The binder, an antibody Fv, covers a patch of strands and charged loops, plus one helix residue, on a GyrI-like small molecule binding domain-containing protein from Lacticaseibacillus.

Target: MHKFDWREVERDEYSRSEEPSFVKLTTRSYITAMGVAPDRVTDQAFTSLAAAVTQIAERISEGPDAGIDIPNFKAYHPYPLQAVWSGGDKISKRHIFRLWLKQPLFIHEDQFEAALTQLHFEPAIAQQLHLEQLAEGFEIQSFNSTPLTDEAPAIARIQTVINRDHLVPKFDDRHREVYLEGYQGEVPVLYRVPLDENFGEVGDEQVAYN

Starting design: VH: EVQLEQSGAELMKPGASVKISCKATGYTDTDYEVEWIKQRPGHSLEWIGEIFVEPQYPYYNEKVKGKVTFTADASSNTAYMQLSSLTSEDSAVYYCARWENGRTYWGQGTTLTVSS VL: DIELTQSPATLSVTPGDSVSLSCRASQSVGTNLHWYQQKSHESPRLLIKYVSRSLSGIPSRFSGSGSGTDFTLSINSVETEDFGVYFCQQDYDDDFTFGGGTKLDIK

Backbone model:
Amino acid sequence: MHKFDWREVERDEYSRSEEPSFVKLTTRSYITAMGVAPDRVTDQAFTSLAAAVTQIAERISEGPDAGIDIPNFKAYHPYPLQAVWSGGDKISKRHIFRLWLKQPLFIHEDQFEAALTQLHFEPAIAQQLHLEQLAEGFEIQSFNSTPLTDEAPAIARIQTVINRDHLVPKFDDRHREVYLEGYQGEVPVLYRVPLDENFGEVGDEQVAYN
Amino acid sequence: EVQLEQSGAELMKPGASVKISCKATGYTDTDYEVEWIKQRPGHSLEWIGEIFVEPQYPYYNEKVKGKVTFTADASSNTAYMQLSSLTSEDSAVYYCARWENGRTYWGQGTTLTVSS
Amino acid sequence: DIELTQSPATLSVTPGDSVSLSCRASQSVGTNLHWYQQKSHESPRLLIKYVSRSLSGIPSRFSGSGSGTDFTLSINSVETEDFGVYFCQQDYDDDFTFGGGTKLDIK
Repeated sequence: MHKFDWREVERDEYSRSEEPSFVKLTTRSYITAMGVAPDRVTDQAFTSLAAAVTQIAERISEGPDAGIDIPNFKAYHPYPLQAVWSGGDKISKRHIFRLWLKQPLFIHEDQFEAALTQLHFEPAIAQQLHLEQLAEGFEIQSFNSTPLTDEAPAIARIQTVINRDHLVPKFDDRHREVYLEGYQGEVPVLYRVPLDENFGEVGDEQVAYN
Repeated sequence: EVQLEQSGAELMKPGASVKISCKATGYTDTDYEVEWIKQRPGHSLEWIGEIFVEPQYPYYNEKVKGKVTFTADASSNTAYMQLSSLTSEDSAVYYCARWENGRTYWGQGTTLTVSS
Repeated sequence: DIELTQSPATLSVTPGDSVSLSCRASQSVGTNLHWYQQKSHESPRLLIKYVSRSLSGIPSRFSGSGSGTDFTLSINSVETEDFGVYFCQQDYDDDFTFGGGTKLDIK
């Protein structure tokens, strides 16, 4: 059975190129959670929520096979987990993170609640999980192909383009990490930095639209 | 520019409880924490803990567990610290502080005096 | 808790002197060591973060060095506005701690 595979179909959006590129991502459905972690990916607060978000997304993707009624169901591979990190260069080692995991547009609250009911999460975890309509907006992205979790090479490449083209970050202290190969171990990461669209549109017509 | 305004000085009796407020104005982001710091006269700064305002997640110095409670009201950008079972050792200036974008912002301090 | 020991407790100097303030940690804190200044009757302010990174607006006469357990704040050519108390602070551990302070006094 052929499943929709974002790795094959949405290659510009989920780029594996170190060369920075742009995306303009409109409103979509996401499974979300929010937490605070002293370590990015090894802290239990992060890994507990990341596992829960991933498990519910996987359960929904099983659809009828899991007993979840999805009108007009089309088989798909689950989207990659993303984390939005805040609090960049601050004195506390703790950072707010927001997990986002995209859902196909035909997934609605009914399917989310059905999967949530089946999985029996601890109440503290369950009350942090939501299905939300959110937009990533206009972003610049670069793939960090090294096995290090250090974001410096990709962030440096992004900052070079921001300075060269006089772009304006939308937030002073936020960035997005897209975990194309998961978040555990020494894995590559796709980095995104949200941009202010009003500044990025001045005199520049060569913006990638994925 | 962020400004932190703390509630006024408090004169309290031993055994009482007190609640100190810290209101932020002029800031641009809700993804922040508020730090609480104690300074007794002639002593160094002592970190009490922090609270992440939007998720309302408090983190306490182990030495103050059971003594201190942090709360926050994200809609008014106000953090609170409650001290219980006051003793003379609680007499100090209490600061709130916030680190944002490589800058630090400090409240003016709240003087707490606990006397018999 | 990680204990930070500052020395000397007091330094009496004349404007124009150059000074070094010491901070020693009871265990390694890597580069998670920061320096604050507190002038009389004022709130503290951060001078240097992560050992040696100066904040915007901090005079170039302030510099920091060290790693692990031994750290130094240096002030080249002290000015009258520099008098006050200097604290080191670590955020390596979950329980952040400050040093006891070094008071910089006019001679």

Numbering runs sequentially along each chain, without an antibody numbering scheme. All structures and outcomes here are computed, not measured. Each candidate is made from the best design so far, the reference, and compared with it.

## Candidate 1

Heavy E33 forms a salt bridge with target K90, and light D93 grazes target K93. Does heavy E33->R + light D93->E damage predicted binding?

Result: It does, severely. The candidate has no reliable pose. Arginine beside a lysine probably brings repulsion, though the light mutation may contribute.

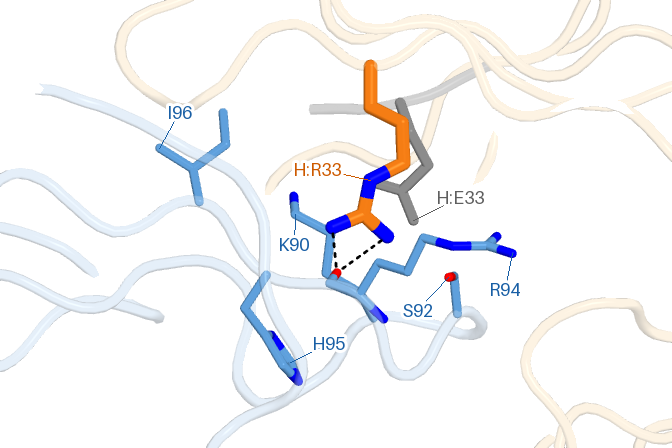
Heavy E33->R near target K90, S92 and R94, with the old side chain gray, the new orange and target residues blue. Only one of the repeated predictions is pictured each time, with dashes for its possible hydrogen bonds; the discussion ignores those that don't recur across predictions.

## Candidate 2

Light Y50 brushes target D89, and light Y92 hydrogen-bonds through its backbone to target K93. Which way does light Y50->Q + light Y92->F push predicted binding?

Result: Nowhere much, so the reference stays. Light Q50 makes no lasting contact, while light F92 keeps the backbone bond, which needs no hydroxyl.

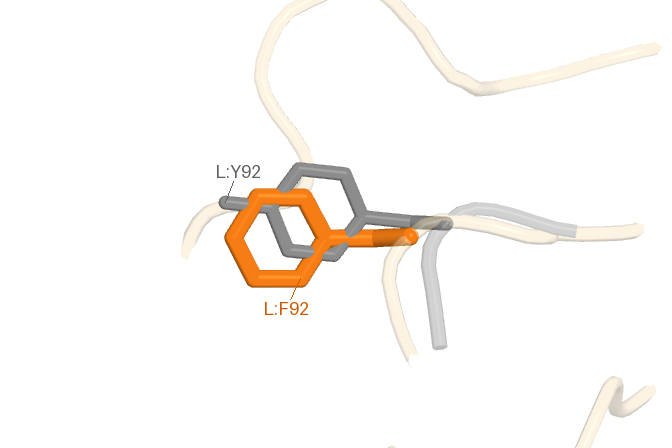
Light Y92->F, with no target residue close enough to draw.

## Candidate 3

Heavy D29 pairs with target R174, while light Q89 has no steady contact. With heavy D29->W + light Q89->Y, would predicted binding be poorer?

Result: Yes, far poorer, with no dependable pose. Losing the charge pair or accommodating either bulky ring could be responsible.

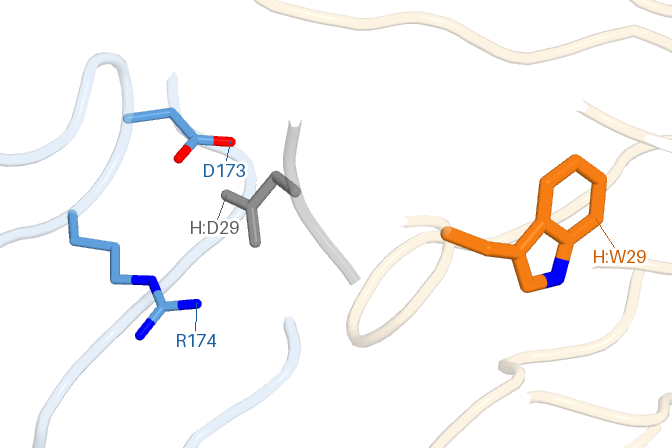
Heavy D29->W laid onto the reference pose, near target D173 and R174.

## Candidate 4

Heavy N101 rests against target D172, and light F96 against target S92. Does heavy N101->M + light F96->Y harm predicted binding?

Result: No, it improves, and this becomes the reference. Heavy M101 still touches target D172. Light Y96 hydrogen-bonds to target R94 and the backbone of target K93, although heavy E50 loses its bond to target S92. The added hydroxyl plausibly suits this polar loop, but neither mutation is tested alone.

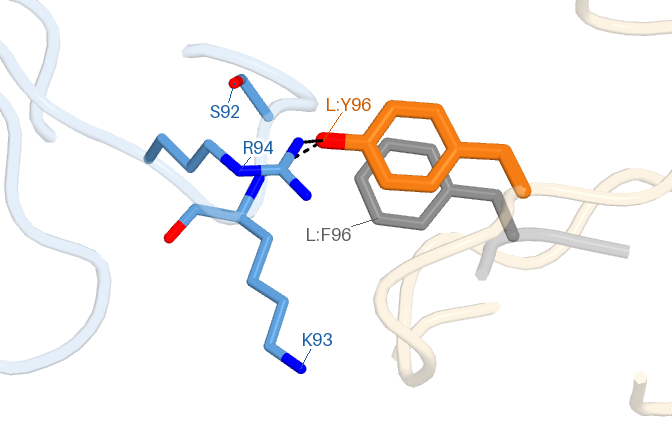
Light F96->Y beside target S92, K93 and R94.

## Candidate 5

Heavy E50 pairs with target R94. Light Y50 now touches target I91 and hydrogen-bonds to the backbone of target K90. Where does heavy E50->P + light Y50->E take predicted binding?

Result: Sharply downward, leaving no trustworthy pose. Proline removes a salt bridge and may distort its strand, while glutamate gives up the ring against target I91.

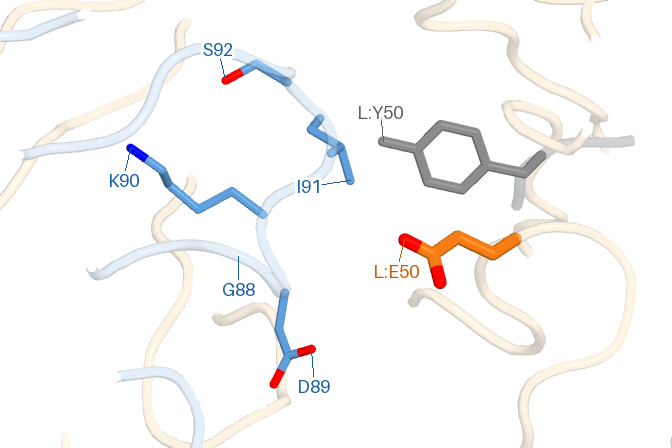
Light Y50->E near target D89, K90 and I91.

## Candidate 6

Heavy F52 lies against target V36, R94 and I96. Suppose heavy F52->N were present: would predicted binding be weaker?

Result: Yes, much weaker, and no convincing pose emerges. This lone mutation suggests that a small polar side chain cannot replace the ring on this largely hydrophobic patch.

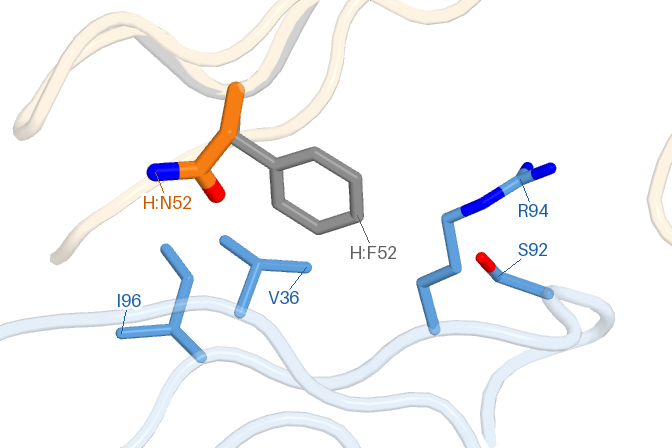
Heavy F52->N laid onto the reference pose, near target V36, R94 and I96.

## Candidate 7

Heavy F52 covers that same patch, and light H34 touches target I91. Does heavy F52->Y + light H34->N hurt predicted binding?

Result: It does, badly, and the pose is uncertain. The hydroxyl may fit the patch poorly, or asparagine may leave target I91 less covered.

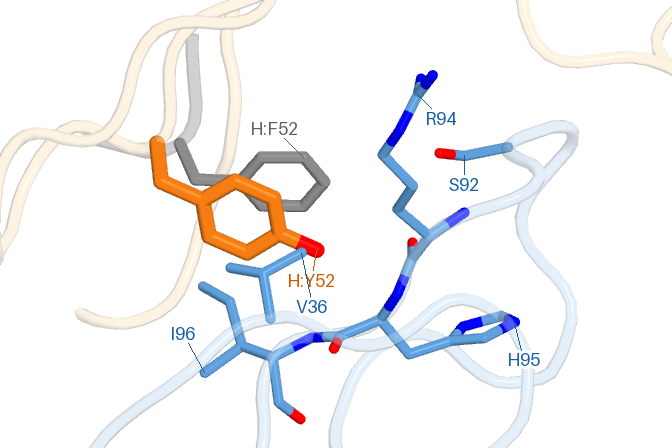
Heavy F52->Y laid onto the reference pose, near target V36, R94 and I96.

## Candidate 8

Heavy F52 meets target V36, R94 and I96, while light Y50 meets target K90 and I91. In which direction does heavy F52->I + light Y50->M move predicted binding?

Result: Steeply down, without a credible pose. Both replacements are hydrophobic, so ring shape or the lost tyrosine hydrogen bond may matter.

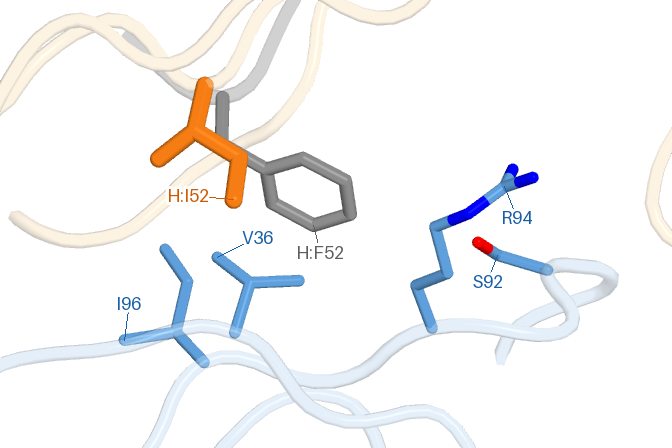
Heavy F52->I laid onto the reference pose, near target V36, R94 and I96.

## Candidate 9

Heavy G102 only skims target D172, and light Y92 bonds through its backbone to target K93. Would heavy G102->K + light Y92->F make a poorer predicted binder?

Result: No, a better one, and the new reference. Heavy K102 forms a salt bridge with target D172, heavy M101 shifts to target D89, and light F92 keeps its backbone bond. The new charge pair is a likely contributor, though it is not isolated.

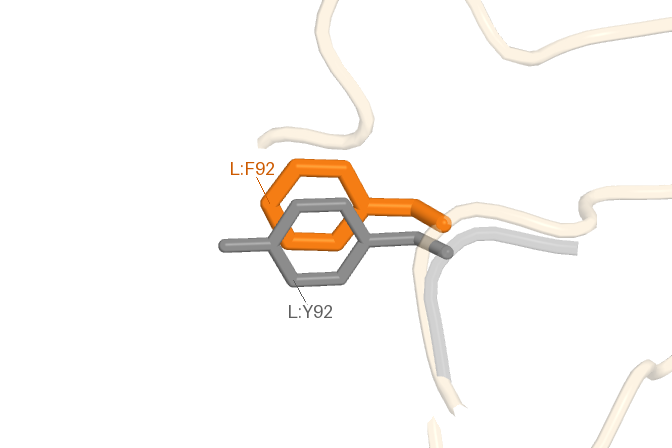
Light Y92->F, with no target residue within drawing range.

## Candidate 10

Heavy P55 sits on target M34, while light Y50 touches target D89 and bonds to the backbone of target K90. Does heavy P55->M + light Y50->K impair predicted binding?

Result: It does, greatly. Heavy M55 spreads across target M34, G35 and V36, but heavy Y57 loses its hold on target G35, V36 and Q128. Light K50 scarcely reaches target K90. Methionine may displace its neighbor, and lysine may be repelled by the basic loop.

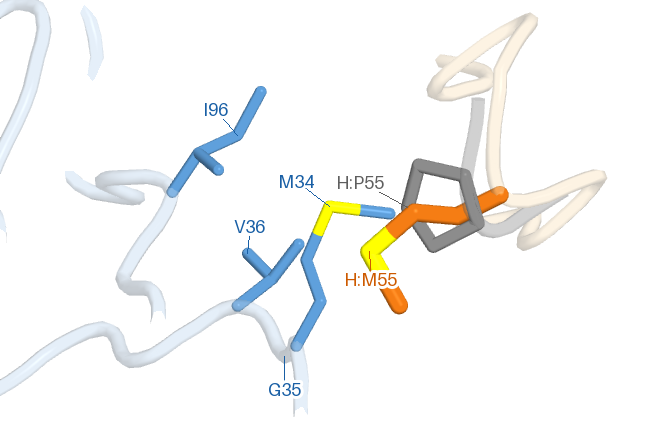
Heavy P55->M beside target M34, G35 and V36.

## Candidate 11

Heavy D31 forms salt bridges with target R98 and R174 and a hydrogen bond with target S86. Heavy F52 lies on target V36, R94 and I96. Which way does heavy D31->T + heavy F52->W send predicted binding?

Result: Far downward. Heavy T31 manages only a hydrogen bond to target R98. Heavy W52 keeps the ring's contacts, but heavy Y57 and Y59 lose some of theirs. Lost charge and crowding are both plausible causes.

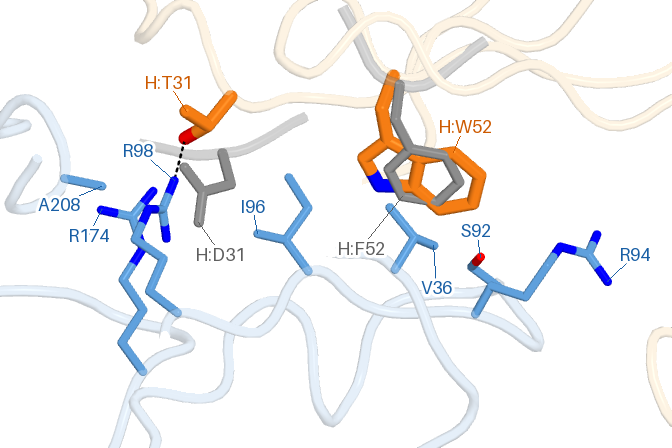
Heavy D31->T + heavy F52->W near target V36, R94, I96, R98 and R174.

## Candidate 12

Heavy E33 pairs with target K90 and hydrogen-bonds to target S92. With heavy E33->Q, would predicted binding suffer?

Result: No, it is about as good as before, and the reference stays. Glutamine keeps the bond to target S92, and the heavy D31 backbone gains one to target K90. The salt bridge appears dispensable.

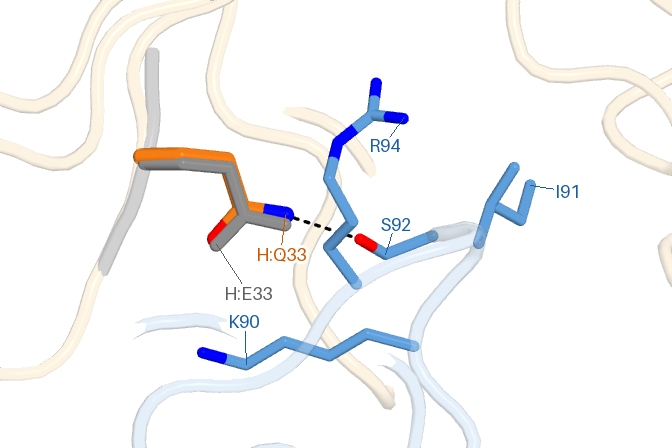
Heavy E33->Q beside target K90 and S92.

## Candidate 13

Heavy D29 now only grazes target F171 and R174. Heavy Y57 lies on target G35 and V36 and hydrogen-bonds to target Q128. Does heavy D29->F + heavy Y57->R damage predicted binding?

Result: It does, heavily. Heavy F29 finds no stable contact, heavy R57 merely brushes target V36, and heavy D31 and K102 also lose bonds. Arginine probably covers this strand poorly, though either mutation could be responsible.

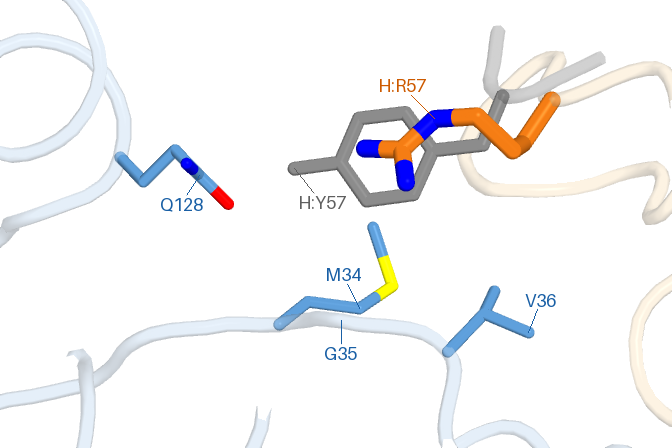
Heavy Y57->R near target G35, V36 and Q128.

## Candidate 14

Heavy M101 touches target G88 and D89, and light D91 touches target I91. Where does heavy M101->G + light D91->T push predicted binding?

Result: It stays about level, and neither mutation is carried forward. Heavy G101 hardly reaches the loop and heavy K102 loses its salt bridge, while light T91 adds a hydrogen bond to the backbone of target I91. Losses and gains may cancel.

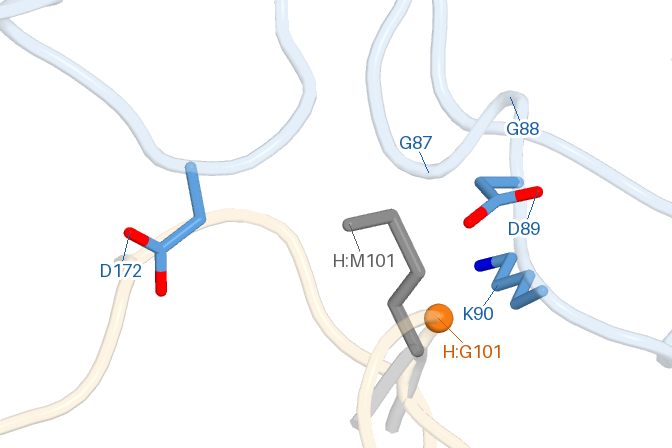
Heavy M101->G near target G88, D89 and K90.

## Candidate 15

Light D91 rests against target I91. Suppose light D91->T were present alone: would predicted binding be poorer?

Result: No, better, and this becomes the reference. Threonine touches target I91 and bonds to its backbone, and light Y50 gains contact with target K90 and I91. A neutral, partly hydrophobic residue probably suits isoleucine better than an acid does. The comparison with candidate 14 also favors methionine over glycine at heavy 101.

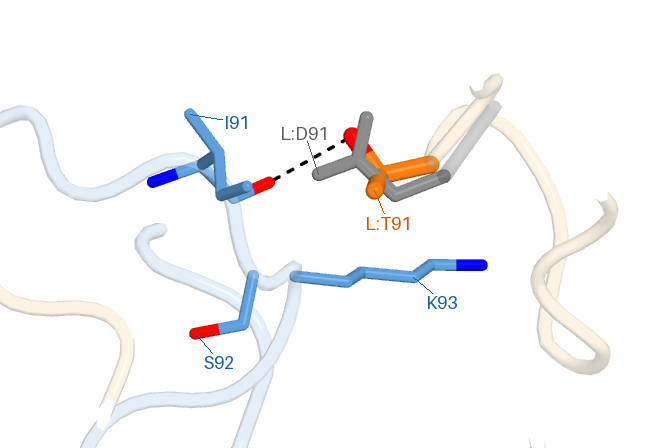
Light D91->T beside target I91, S92 and K93.

## The best design

Candidate 15 is best overall, with a confidently modelled interface and far better predicted binding than the start. It carries heavy N101->M + heavy G102->K + light D91->T + light Y92->F + light F96->Y.

Final design: VH: EVQLEQSGAELMKPGASVKISCKATGYTDTDYEVEWIKQRPGHSLEWIGEIFVEPQYPYYNEKVKGKVTFTADASSNTAYMQLSSLTSEDSAVYYCARWEMKRTYWGQGTTLTVSS VL: DIELTQSPATLSVTPGDSVSLSCRASQSVGTNLHWYQQKSHESPRLLIKYVSRSLSGIPSRFSGSGSGTDFTLSINSVETEDFGVYFCQQTFDDDYTFGGGTKLDIK

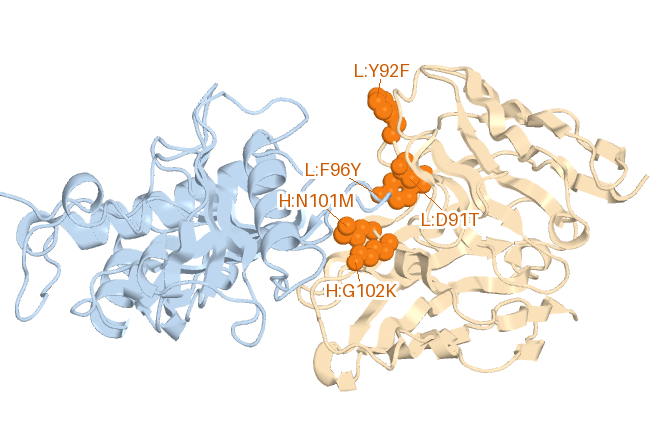
The final complex, target pale blue and binder pale orange, with side chains that differ from the start as orange spheres.

## What this target wants

The predictions favor phenylalanine at heavy 52 over target V36, R94 and I96, with heavy P55 and Y57 alongside. They favor acids at heavy 31, facing target R98 and R174, and at heavy 50, facing target R94, although these are only replaced in paired mutations. Heavy 33 accepts glutamate or glutamine.

Around target D89 to K93, they favor methionine at heavy 101, threonine at light 91 and tyrosines at light 50 and 96, combining close packing with bonds to the target backbone. Lysine at heavy 102 arrives with a predicted gain, but its salt bridge is absent from the final model.

The clearest thing to avoid is a small polar residue at heavy 52. With less certainty, the predictions also disfavor other replacements there, positive charge near target K90, large rings at heavy 29, and losing light Y50 once it engages the loop.